The target is a bacterial MoaD/ThiS family protein.

Target sequence: MSRDHPRARRTGMPRIELRLFGHLRDYLPEPGGPGVPMQVSEGTTIGDLIKNLGIPPVDPKIVLVNGLHAHQEQVLGEGDRVSIFPPIAGG

Starting binder sequence: DEYYRRQIEMFSALLAEFERGLAKSGDKGKRREARFMYRKTRRNFRAFLALVARLEAEGKINLN

Computed backbone of the complex, before any changes:
Amino acid sequence: MSRDHPRARRTGMPRIELRLFGHLRDYLPEPGGPGVPMQVSEGTTIGDLIKNLGIPPVDPKIVLVNGLHAHQEQVLGEGDRVSIFPPIAGG
Amino acid sequence: DEYYRRQIEMFSALLAEFERGLAKSGDKGKRREARFMYRKTRRNFRAFLALVARLEAEGKINLN
Repeated sequence: MSRDHPRARRTGMPRIELRLFGHLRDYLPEPGGPGVPMQVSEGTTIGDLIKNLGIPPVDPKIVLVNGLHAHQEQVLGEGDRVSIFPPIAGG
Repeated sequence: DEYYRRQIEMFSALLAEFERGLAKSGDKGKRREARFMYRKTRRNFRAFLALVARLEAEGKINLN
């Protein structure tokens, strides 16, 4: 029997920091700032986030979560730092 | 000229993000991928900087 039983087992709304670069900055919900704090529903994937921002899914992009490459199916968690880059010119 | 400055900024930011991930990750597979992507990005950045240097020497752009 647990001594401390949570009265509400609620899934949180993860708080993330979203950073968009290059022309992708046009999809930020508010102007300014290097990044945007936001909350997402539990279970939100990177693909869901991109869709909700209005970024066309066919646009090539590099998505990093906490500095590591991430795929569209990755679920966002509390404290995630999400950085999205357009294709960067290469030599 | 603004195109080239923006590309340099993005290369620098991307490399910085990979450095953050490498400093924090305990997962060997994720670290290996991040190291590979970091080195590839750095190689591409050096090639881009070489292009920029050539264009500046030819007088085609002026970044400062």

All structures and binding outcomes here are predictions from computed models, not measurements.

What happens with R20F+N44V, given that binder R20 lies against the similarly charged target R81 and binder N44 grazes target G90 and G91? Predicted binding is about the same, so the starting design remains the parent, the design that receives the next swaps. F20 meets target N66 and V44 meets target I88, but binder Q7 loses its hydrogen bond to the backbone of target A89. Gains and losses may cancel.

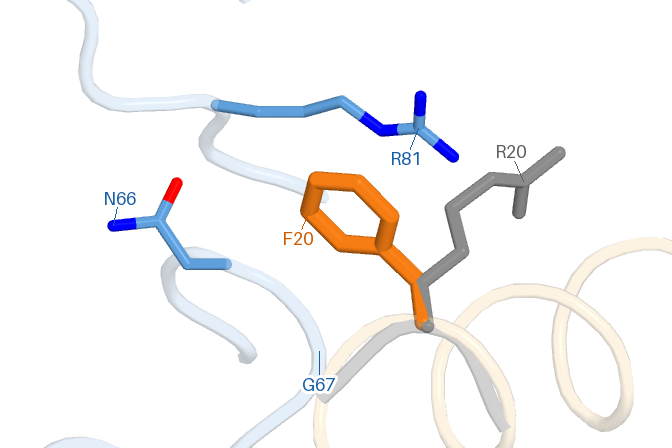
R20F near target N66, G67 and R81, with the old side chain gray, the new one orange and target residues blue. Throughout, dashed lines are the polar contacts of just the one model drawn; some don't hold up in repeat predictions, and the text doesn't count them.

How does Y3L fare, where binder Y3 just brushes target A89? The candidate is predicted to bind much like the parent, which stays. L3 has no lasting target contact, suggesting that the ring contributes little.

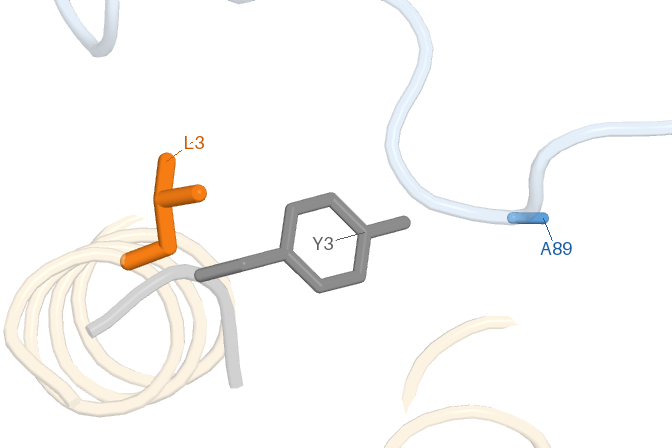
Y3L beside target A89.

Binder E33 lightly touches target H69, so what does E33F do? It leaves predicted binding essentially unchanged and is not kept. F33 and binder F18 both settle against H69, but the added contact brings no evident benefit.

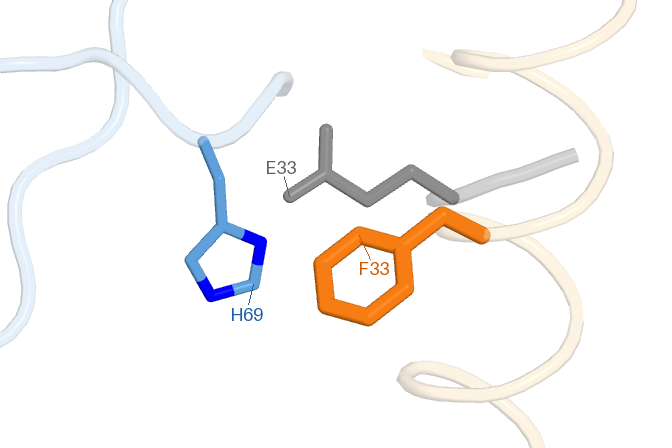
E33F beside target H69.

What follows from R20D+S25T, with binder R20 against target R81 and the binder's loop residue S25 skimming target L68? This candidate is predicted to bind more tightly and becomes the parent. D20 forms a salt bridge with R81 and T25 rests on L68, although binder K24 now sits near R81. Since phenylalanine at position 20 comes with no gain, creating an attraction may matter more than removing a repulsion. Threonine's extra methyl could also help, and neither swap is tested alone.

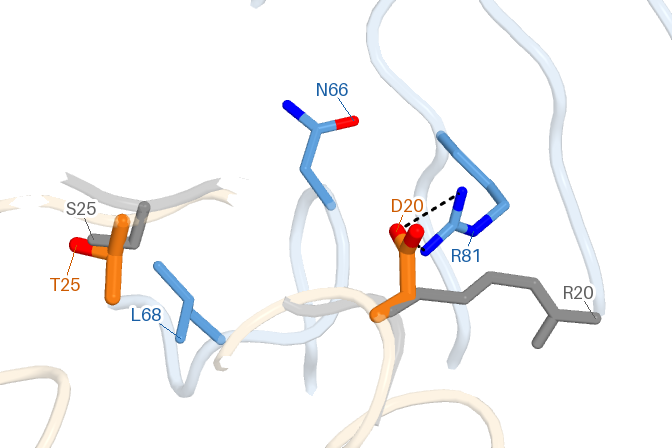
R20D+S25T with target N66, L68 and R81.

In this parent, binder F11 lies on target I88 and A89, and binder E33 hydrogen-bonds to target H69. What comes of F11H+E33I? Predicted binding holds level, and the parent stays. H11 keeps only I88 and I33 has no steady partner, but binder F18 and M37 now contact H69, perhaps compensating.

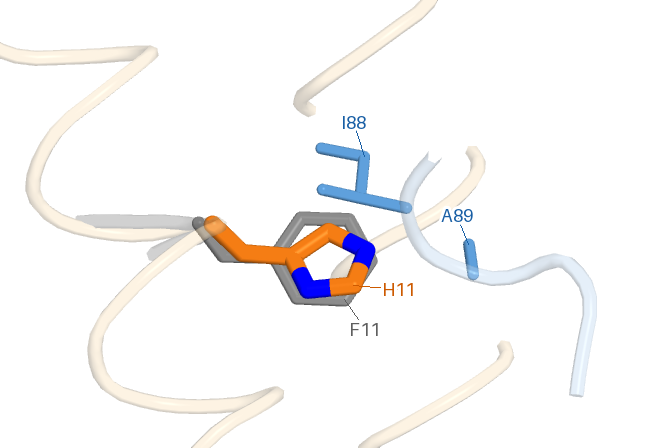
F11H with target I88 and A89.

What is the effect of L14R, where binder L14 nestles among target L64, F85 and I88? The candidate is predicted to bind much more weakly and is dropped. R14 still reaches F85 and I88 but loses L64, and binder E17 comes away from F85. The likely cost is placing a charge in a hydrophobic patch, with little to replace the water it sheds.

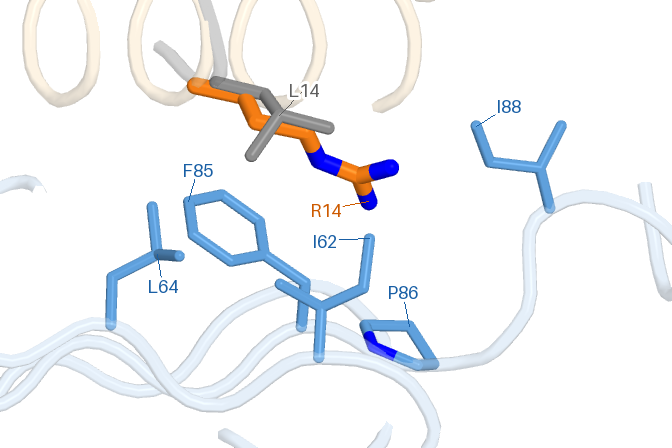
L14R among target I62, L64, F85, P86 and I88.

Binder F18 leans on target L64, while binder E33 hydrogen-bonds to target H69. How does F18Y+E33H compare? It is predicted to bind more tightly, and both swaps carry forward. Y18 keeps L64 while adding contact and a hydrogen bond with H69, and H33 lies against H69 without the old bond. Tyrosine plausibly suits this spot by offering a ring to the leucine and a hydroxyl to the histidine, though its share cannot be separated from that of H33.

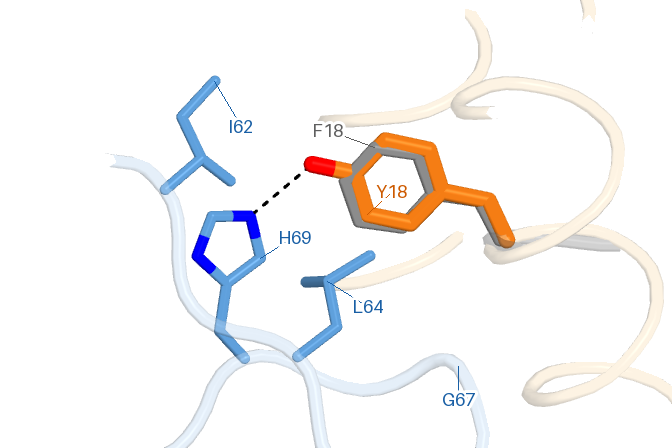
F18Y with target I62, L64, G67 and H69.

What about E17F, when binder E17 forms salt bridges with target R19 and R81, hydrogen-bonds to target S83 and touches target L64 and F85? The candidate is predicted to bind far more weakly, so the parent stands. The model cannot place this binder reliably, leaving its contacts unknown. Phenylalanine can make neither the salt bridges nor the hydrogen bond, which probably explains the loss.

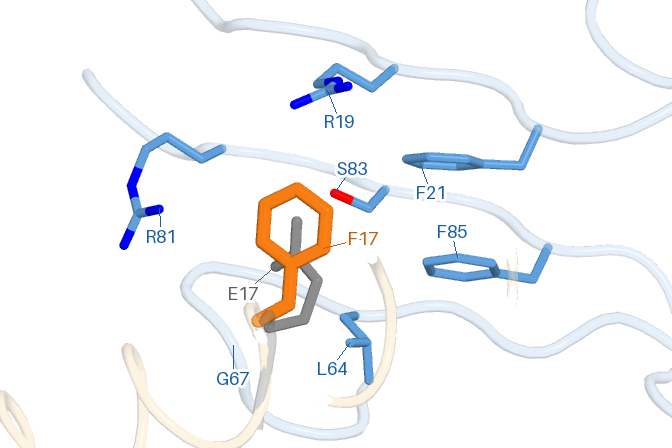
E17F with target R19, F21, L64, G67, R81, S83 and F85.

Where does T25L+A47D lead, with binder T25 on target L68 and binder A47 lacking a regular target partner? The pair is predicted to bind much more weakly and is set aside. L25 still meets L68 and D47 stays off the target, but binder K30 loses L68 and binder H33 loses target H69. A larger loop residue may displace the second helix, or aspartate may destabilize it.

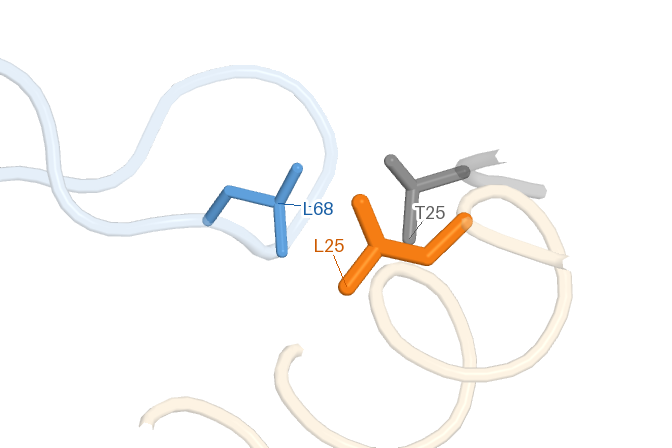
T25L beside target L68.

Neither F45 nor E56, in the binder's second helix, touches the target consistently. What does F45H+E56M bring? Predicted binding hardly moves, and the parent is retained. The new residues also stay clear of the target, which probably explains the tolerance.

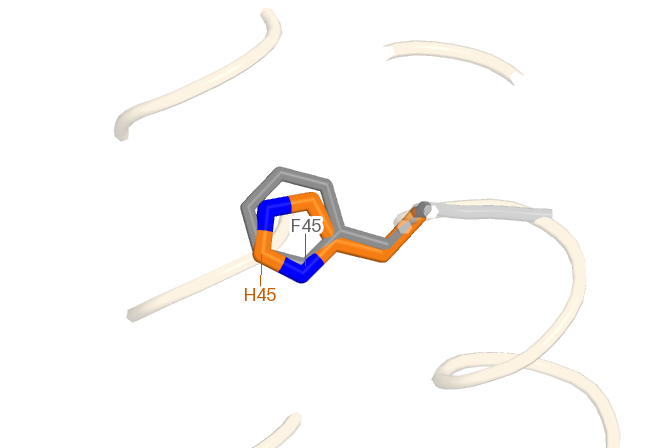
F45H, with no target residue near enough to draw.

Binder Q7 hydrogen-bonds to the backbone of target A89, so how does Q7I turn out? It is predicted to bind about as tightly as the parent and is not adopted. I7 only grazes target I88, and binder F11 slips off A89. The hydrogen bond appears dispensable.

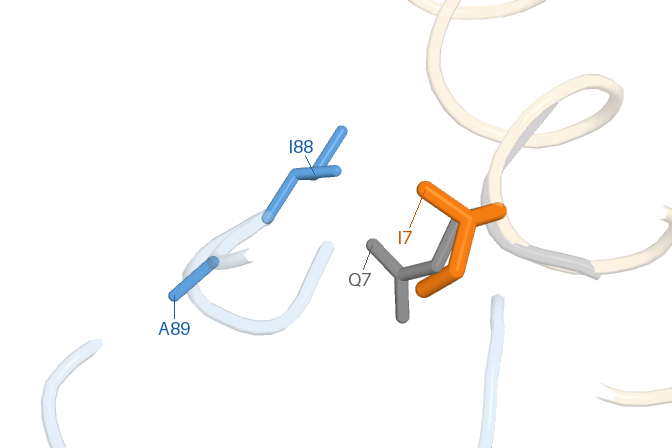
Q7I with target I88 and A89.

What results from G21S+M37W, where binder G21 skims target N66, G67 and L68, and binder M37 rests on target H69? This candidate is predicted to bind more weakly, and the parent stays. S21 presses on G67 and L68 and hydrogen-bonds to the G67 backbone, while W37 keeps H69. Despite other added contacts, binder E17 no longer fits against target S83 and F85, and binder T25 leaves L68. Extra bulk at either position may shift the binder.

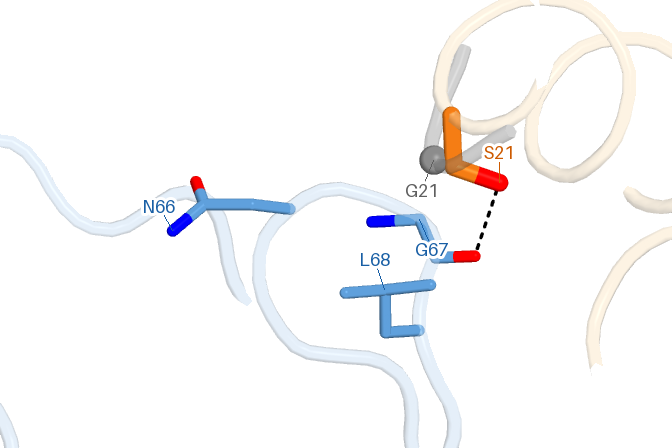
G21S with target N66, G67 and L68.

How does E9I+A47Y do, given that binder E9 brushes target R25 and binder A47 has no stable target contact? The prediction shows no real change, so the parent continues. Neither new side chain engages the target, suggesting that both lie outside the working interface.

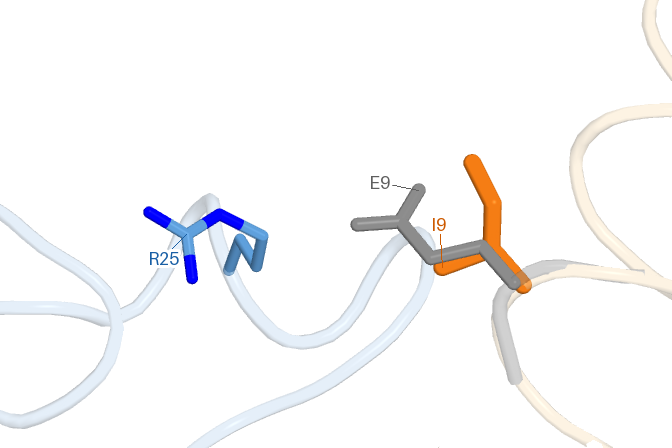
E9I beside target R25.

With binder T25 against target L68 and binder L51 making no sustained target contact, what does T25I+L51F do? It is predicted to bind far more weakly and is discarded. I25 keeps L68 and F51 finds no target partner, while binder K30 again loses L68. The parallel with T25L hints that position 25 needs a small or polar residue, but both candidates carry a second swap that could disturb the fold.

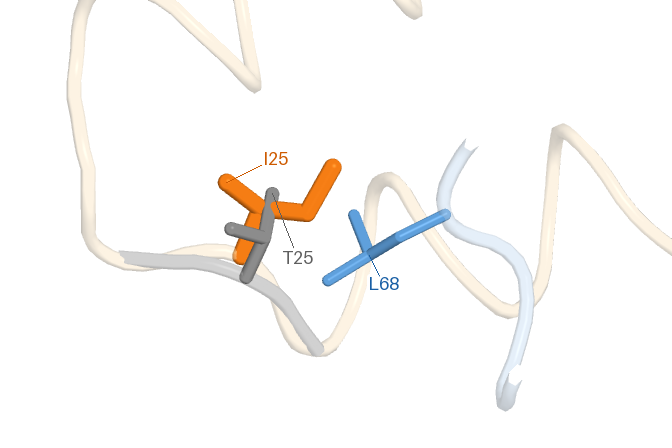
T25I beside target L68.

What happens with Y3I+R6Y, when binder Y3 has only a glancing contact with target A89, as binder R6 does with target G22 and R25? The candidate is predicted to bind more weakly and is not kept. I3 makes no steady contact, Y6 lies on G22 and hydrogen-bonds to the backbone of target H23, and binder Q7 replaces F11 against A89. Accommodating the ring may nudge the first helix, though the contacts give no clear cause.

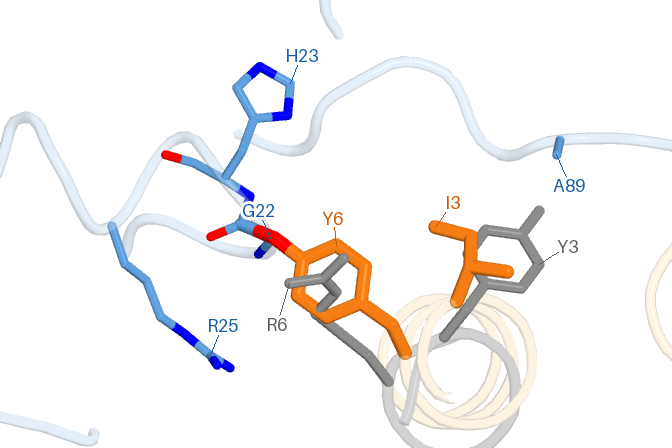
Y3I+R6Y with target G22, H23, R25 and A89.

How does R6T fare, replacing the same binder arginine at the edge of target G22 and R25? It is predicted to bind more tightly and becomes the parent. T6 merely brushes G22, while binder L14 regains contact with target L64. Removing a positive charge near R25 without adding a bulky ring may let the helix seat better.

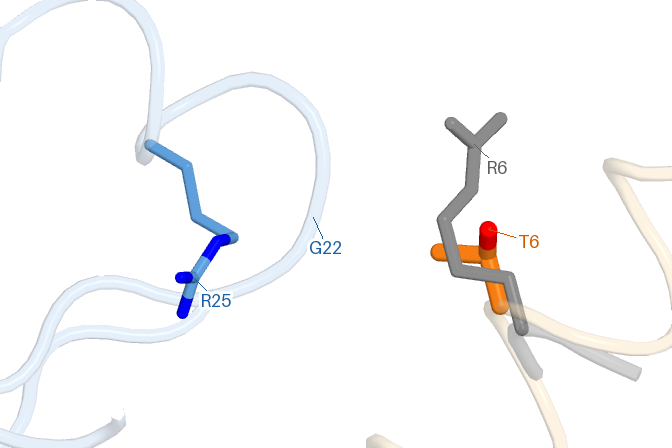
R6T with target G22 and R25.

The best design overall carries R6T+F18Y+R20D+S25T+E33H and is predicted to bind far more tightly than the start.

Final binder sequence: DEYYRTQIEMFSALLAEYEDGLAKTGDKGKRRHARFMYRKTRRNFRAFLALVARLEAEGKINLN

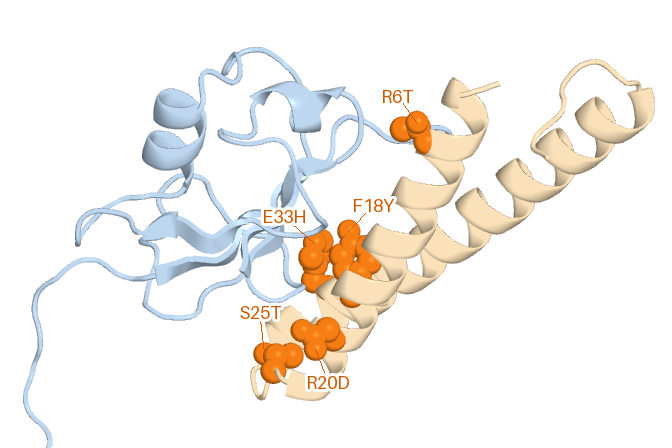
The final complex, with the target pale blue, the binder pale orange and side chains that differ from the start as orange spheres.

The predictions favor a binder whose first helix lays nonpolar M10, A13 and L14 across the target patch formed by F21, I62, L64, F85, P86 and I88. Beside it, they favor acidic side chains: binder E17 for target R19, R81 and S83, and binder D20 for target R81. Binder Y18, H33 and M37 gather around target H69, while binder T25 and K30 hold target L68. A small, uncharged residue suits binder position 6, whereas positions 7 and 11 appear more forgiving.

The predictions argue against a positive charge at binder position 14 and against trading the acid at 17 for a ring. Less certainly, because those swaps come in pairs, they disfavor large hydrophobic residues at 25, a ring at 6 and extra bulk at 21 or 37. Added contacts alone do not ensure tighter predicted binding, especially when they displace existing ones.